# Fitting a helical minibinder to an ArnR1-like winged helix-turn-helix protein

The ArnR1-like winged helix-turn-helix protein from Thermoproteaceae presents a largely helical site, rich in leucine and interspersed with polar and charged groups. Hydrocarbon side chains offer no hydrogen bonds to orient a partner, so a binder must recognize them by shape while accommodating the polar groups nearby.

Target sequence: MNDWKPPPTSLHALVRLLTVIEEFTRLHGRGPYTRELLSQLRSWGYGEGLLSLAWGLGLVERYDDYCNGRGGRVCRFNRLSERGREFLRSYGELLRLLSQQ

Starting minibinder, 80 residues: NRKEIIKLLRQIKNILGFLRFYIKLSRWLVEGFLEREARTASQGEIELEVDILEELADEIIETVERIARKLRQVKEKARE

Predicted starting complex, target first:
Amino acid sequence: MNDWKPPPTSLHALVRLLTVIEEFTRLHGRGPYTRELLSQLRSWGYGEGLLSLAWGLGLVERYDDYCNGRGGRVCRFNRLSERGREFLRSYGELLRLLSQQ
Amino acid sequence: NRKEIIKLLRQIKNILGFLRFYIKLSRWLVEGFLEREARTASQGEIELEVDILEELADEIIETVERIARKLRQVKEKARE
Repeated sequence: MNDWKPPPTSLHALVRLLTVIEEFTRLHGRGPYTRELLSQLRSWGYGEGLLSLAWGLGLVERYDDYCNGRGGRVCRFNRLSERGREFLRSYGELLRLLSQQ
Repeated sequence: NRKEIIKLLRQIKNILGFLRFYIKLSRWLVEGFLEREARTASQGEIELEVDILEELADEIIETVERIARKLRQVKEKARE
């Protein structure tokens, strides 16, 4: 195992963003709010441009749903699109090849 | 020398696998940008897309160089 760590990359940050959205959705049964994602990006040292790119590339989509039960209020959430899931799947195949070294 | 040549070729096959996936990801990002983002992207979004593509290009270059070095090793073993 190499003890050398590569520098952070914009590709890695994009993948982390998509992974966080996927994991959040699985854990909470809903997609994250935009503000929750922006807080996460700030903790990595990234601005809102990364999320905006993910929206523009069609990797992340926004959707409306009821929030906090039956109060009638509608909120906007984020989730991976089918393209976003395909992107993560392809990246996962790359990681498996690298781990076989 | 035959066993060593086969081992090197197997390593090249694996490295070609990395190259294939780097190219696939690069193509996917370019196509997605052209289809969805190109007319409306901010300067910051363009720079970020280019940064990602440059990172992938650097990996492709390094991977091709690894293949070239391994092929030279195969030639050297074949001459022994």

All structures here are computed, and every effect on binding is a prediction, not a measurement.

The binder meets the site with two helices. Edits always refer to the binder, and each mutant is built on and compared with the current lead, which is initially the starting design.

## The leucine patches under the two helices

F18Y leaves predicted binding about the same. On binder helix 1, tyrosine lies against target L97, L98 and Q101 just as phenylalanine does, and its hydroxyl brings no evident benefit. The edit is not kept.

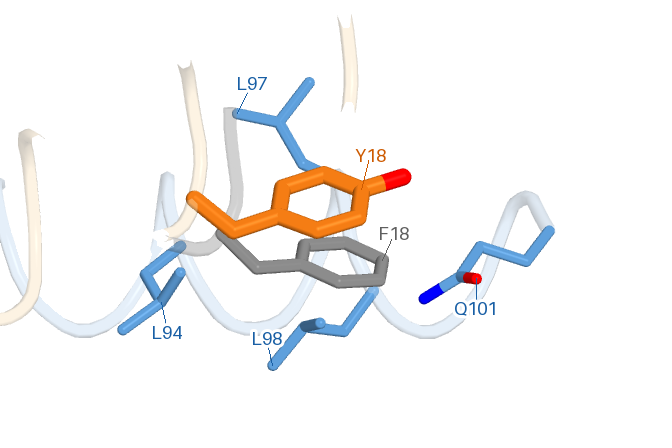
F18Y beside target L94, L97, L98 and Q101, with the old side chain gray, the new one orange and target residues blue. The close-ups each come from a single predicted structure, whose polar contacts are dashed; the text goes by what most predictions agree on, which may be fewer bonds.

With I52V, predicted binding is weaker. The isoleucine, on helix 2, nestles against target S10, L11 and L14. The mutant cannot be placed reliably, but valine is one carbon smaller and plausibly fills this patch less completely.

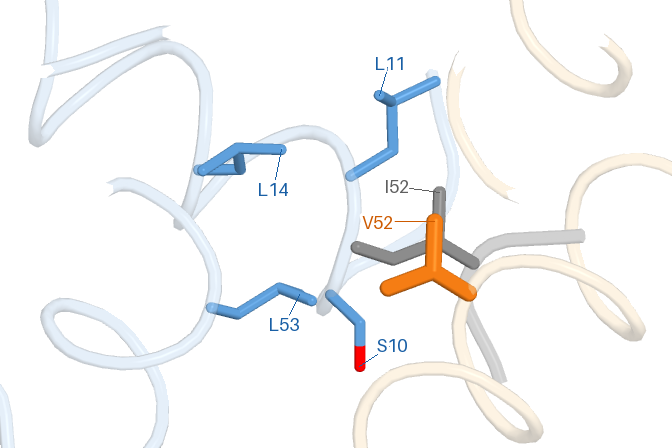
I52V with target S10, L11, L14 and L53.

F18W makes no appreciable difference to predicted binding. Tryptophan retains the contacts with target L97, L98 and Q101 and adds a hydrogen bond to the L97 backbone. Such a bond may merely replace one to water, and phenylalanine stays.

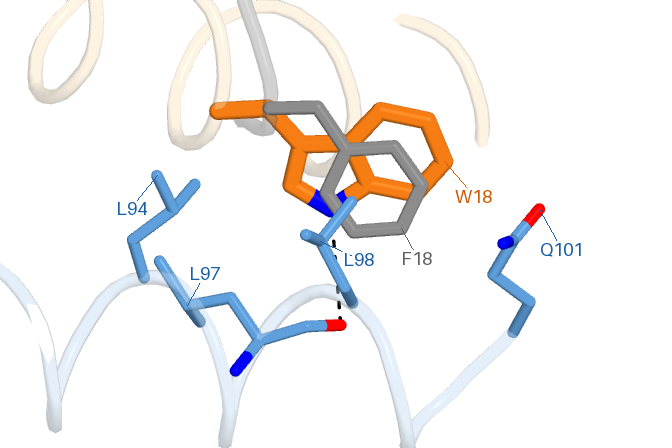
F18W near target L94, L97, L98 and Q101.

## Around target L53, G56 and L57, and the flanking contacts

The double mutant F33Q/E49D has weaker predicted binding. In the current lead, F33 on helix 1 touches target L57, and E49 on helix 2 rests against target L53. Glutamine is more polar and aspartate shorter, so either contact could suffer, but there is no dependable mutant structure and the effects cannot be separated.

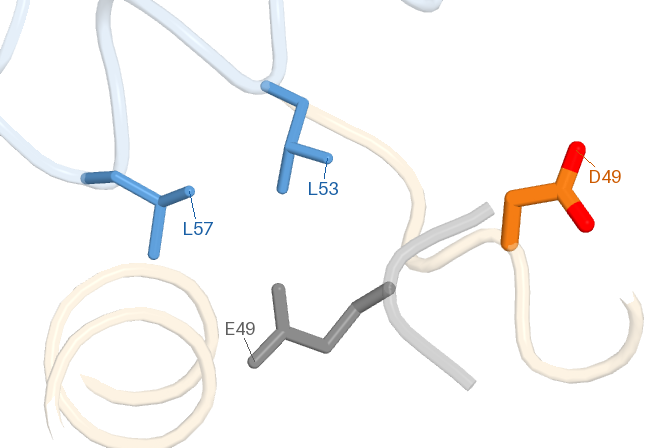
E49D laid onto the earlier design's pose, with target L53 and L57.

Predicted binding is stronger with E37F, which becomes the current lead. Glutamate at this helix 1 position touches target G56, whereas phenylalanine also reaches L53. Glycine leaves a helix surface open, and a flat, nonpolar ring probably suits that surface and the adjoining leucine better than a carboxylate.

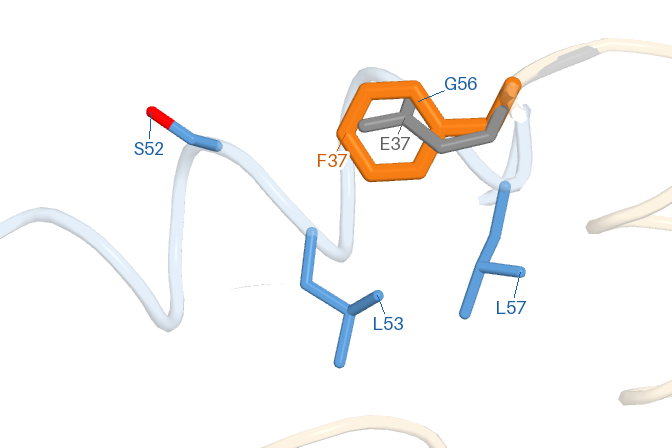
E37F with target S52, L53, G56 and L57.

I52N/R66N makes predicted binding far weaker, and no trustworthy pose emerges. These helix 2 edits put a polar amide where isoleucine meets target S10, L11 and L14, and remove an arginine that hydrogen-bonds to target Q101. The valine mutant casts suspicion on position 52, although both edits may contribute.

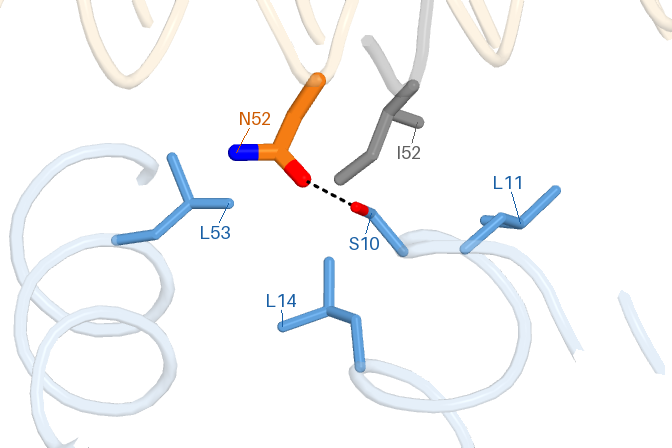
I52N beside target S10, L11, L14 and L53.

For G32Q, too, predicted binding is far weaker. This helix 1 glycine only grazes target G56, L57 and R83. The mutant's placement is uncertain, but a likely explanation is that the proteins approach too closely here to admit glutamine.

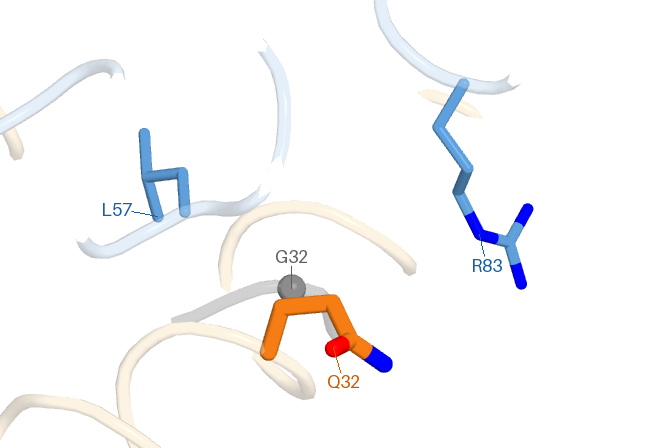
G32Q with target L57 and R83.

## Both ends of the helix 1 contact surface

F18I strengthens predicted binding and is carried forward. Isoleucine touches the same target residues as phenylalanine, L97, L98 and Q101, so the contacts alone do not explain the gain. A compact, branched side chain may fit the leucines more comfortably than any of the rings tried.

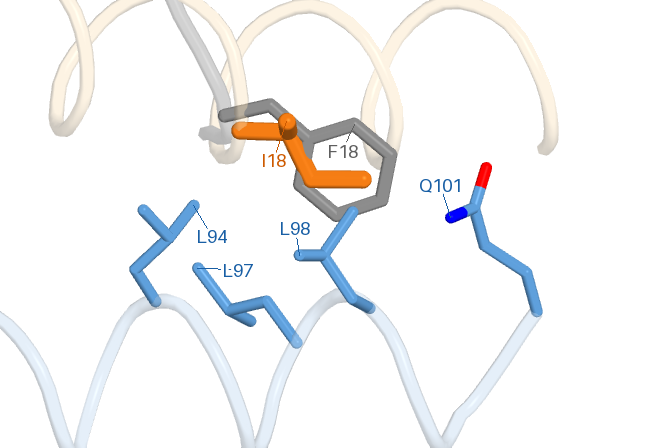
F18I among target L94, L97, L98 and Q101.

The charge reversal R36E leaves predicted binding essentially unchanged and is set aside. Arginine touches target L57 but sits near the positive charge of target R83. Glutamate removes that repulsion yet only brushes G56, so gain and loss may cancel, or both may be small.

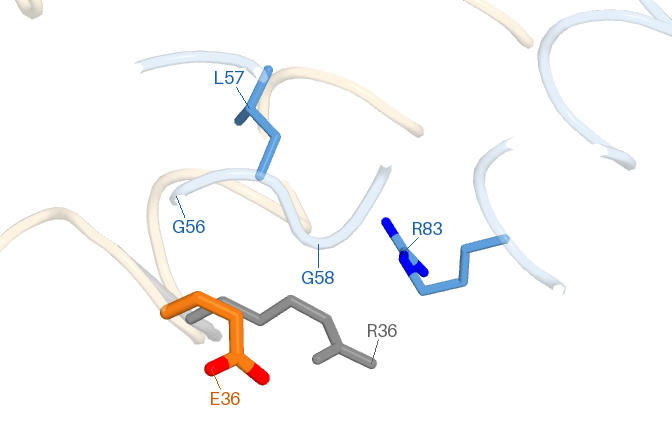
R36E near target G56, L57, G58 and R83.

I18W weakens predicted binding. Tryptophan keeps isoleucine's partners and again bonds to the backbone of target L97, but binder R66 loses its hydrogen bond to target Q101. The result agrees with the earlier ranking, in which tryptophan only matches phenylalanine.

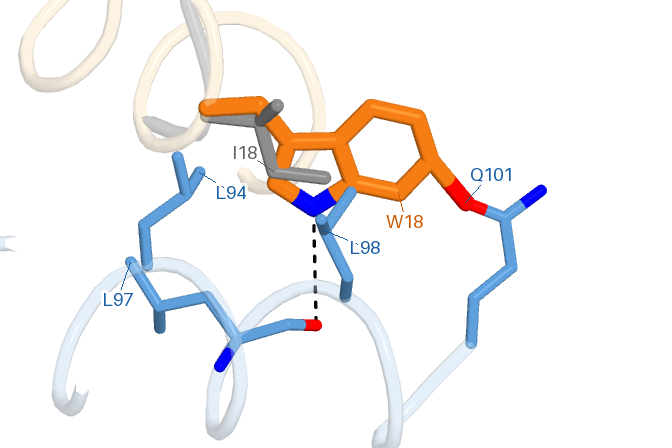
I18W with target L94, L97, L98 and Q101.

## The target's last helix and the partners of helix 2

With F21I/E55V, predicted binding is far stronger, and both edits enter the current lead. On helix 1, I21 keeps the ring's contacts with target E93 and L94 but gives up L97. On helix 2, V55 touches target T9 and L11, forfeiting glutamate's hydrogen bonds to the S10 and L11 backbone. Binder D51 and the I52 backbone now bond to target S10, and binder E49 meets target L53. The binder may be seated better overall, though this mutant alone cannot assign the credit.

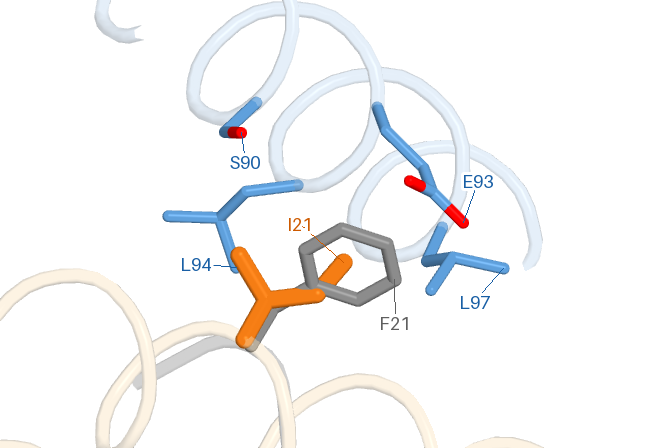
F21I beside target S90, E93, L94 and L97.

The reversion I18F gives weaker predicted binding. Either side chain now contacts target L94, L97, L98 and Q101, but with phenylalanine the bond from binder R66 to target Q101 disappears. In this setting, aromatic bulk seems to disturb a neighboring interaction, and isoleucine stays.

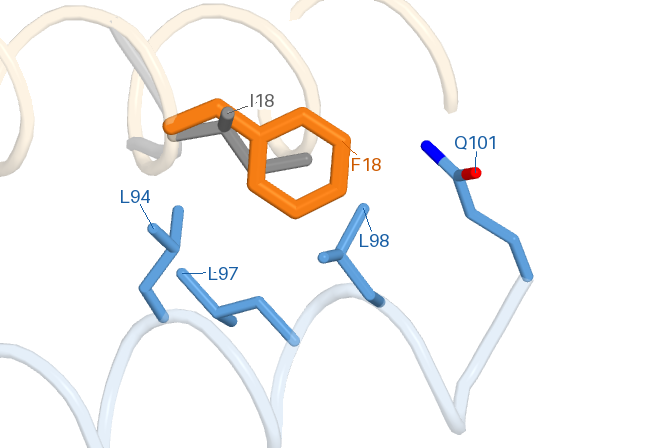
I18F among target L94, L97, L98 and Q101.

Predicted binding is also weaker with E45F. On helix 2, glutamate's hydrogen bond to target S52 gives way to simple contact with a ring, and binder E49 loses touch with target L53. The serine hydroxyl apparently prefers a polar partner.

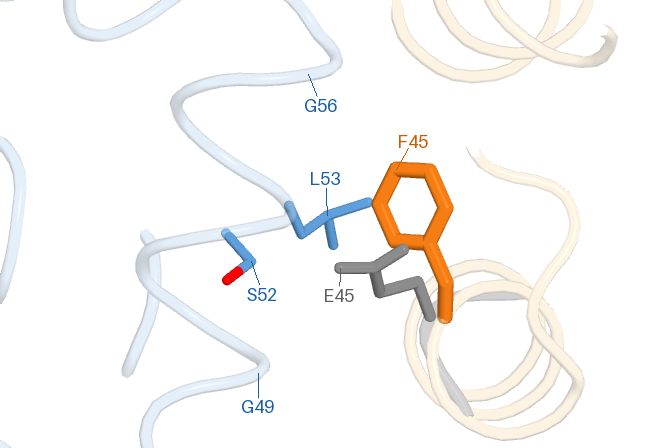
E45F with target G49, S52, L53 and G56.

## Around target R83 and F87, and the loop at T9

L25A/R36I yields far weaker predicted binding. On helix 1, alanine scarcely reaches target F87, which leucine rests against, while I36 touches target G56 in place of L57 and R83. Binder E45 gains contact with target S52, but hydrogen bonds from binder K24 to target S90 and from the binder I52 backbone to target S10 vanish. Since position 36 tolerates glutamate, L25A is the likelier cause, though it is not tested alone.

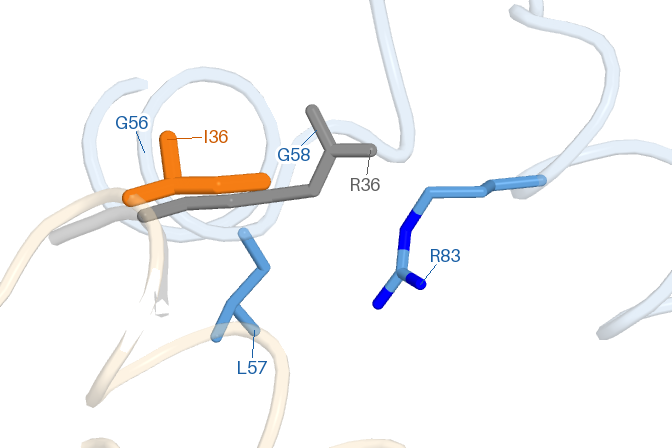
R36I near target G56, L57, G58 and R83.

W28M makes predicted binding stronger and joins the current lead. Like tryptophan, this helix 1 methionine lies against target E86 and F87, and a backbone hydrogen bond now links it with R83. Binder K24 gains a salt bridge to target E86 and binder I21 reaches target S90, although binder R36 leaves target L57. A slimmer, flexible side chain may let the helix settle closer.

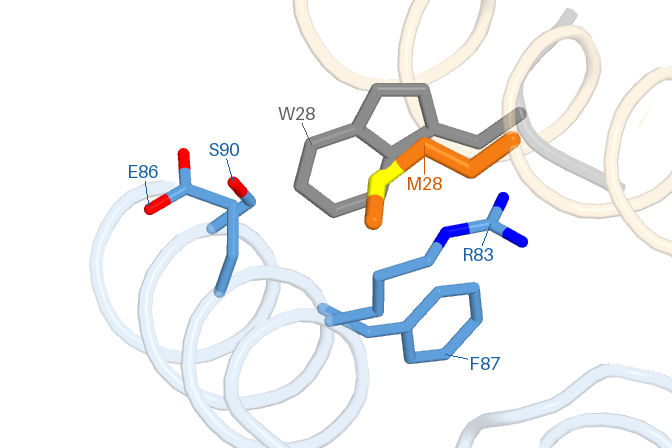
W28M with target R83, E86, F87 and S90.

After the reversion V55E, predicted binding is about the same, so valine remains. Glutamate keeps the contact with target L11 and bonds to T9, but target S10 loses its bonds to binder D51 and I52. Binder L48 also shifts from target L53 to G49. The two arrangements appear comparable, suggesting that F21I supplies most of the earlier paired gain.

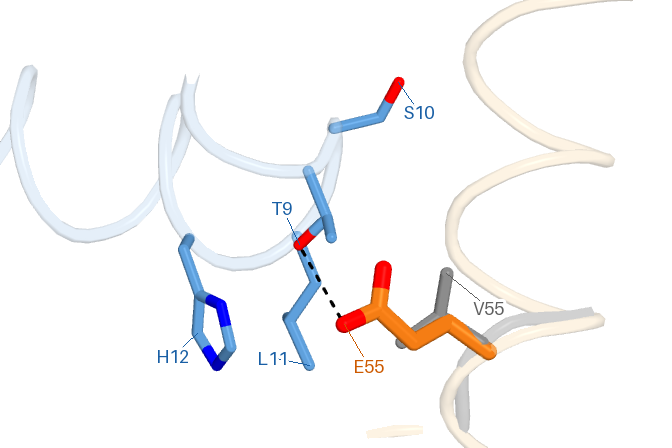
V55E beside target T9, S10, L11 and H12.

R36N likewise leaves predicted binding level and is not adopted. Arginine contacts target G58 near the like charge of R83, while neutral asparagine only skims G56, L57 and G58. Together with the glutamate mutant, this suggests that position 36 contributes little overall.

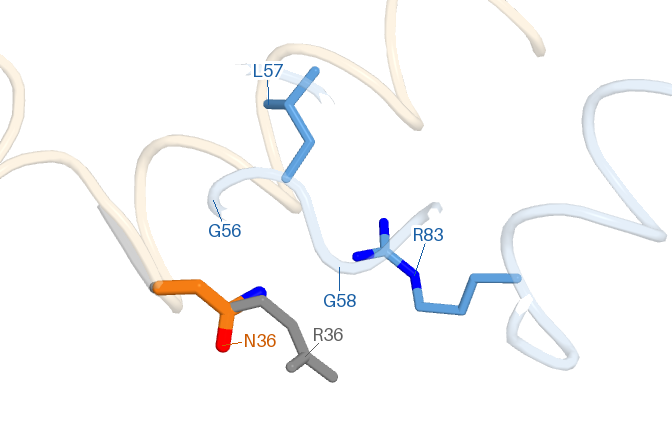
R36N with target G56, L57, G58 and R83.

## The assembled interface

The best design in the series carries F18I/F21I/W28M/E37F/E55V. Its predicted binding is far stronger than that of the start, and its interface is modeled with confidence.

Final sequence: NRKEIIKLLRQIKNILGILRIYIKLSRMLVEGFLERFARTASQGEIELEVDILEVLADEIIETVERIARKLRQVKEKARE

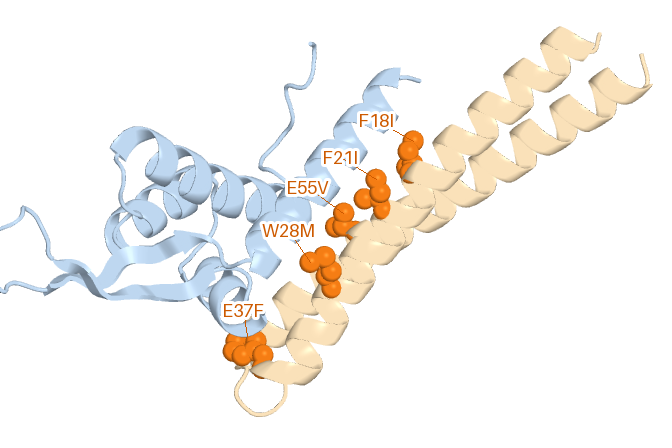
The final complex, with the target pale blue, the binder pale orange and side chains that differ from the start as orange spheres.

Along binder helix 1, the predictions favor medium-sized nonpolar side chains facing the target's last helix: isoleucine at 18 and probably 21, methionine at 28, and most likely leucine at 25 against target F87. Phenylalanine is favored at 37, over target L53 and G56. On helix 2, position 52 calls for isoleucine against target L11 and L14, and position 45 for a hydrogen-bonding partner to target S52. Binder K24 and R66 supply further polar links, whereas positions 36 and 55 allow some choice.

The predictions argue against aromatic rings at binder positions 18 and 45, tryptophan at 28, a smaller side chain at 52 or probably 25, and added bulk at G32. They reward nonpolar groups that fit the local surface more consistently than they reward greater size or an extra hydrogen bond.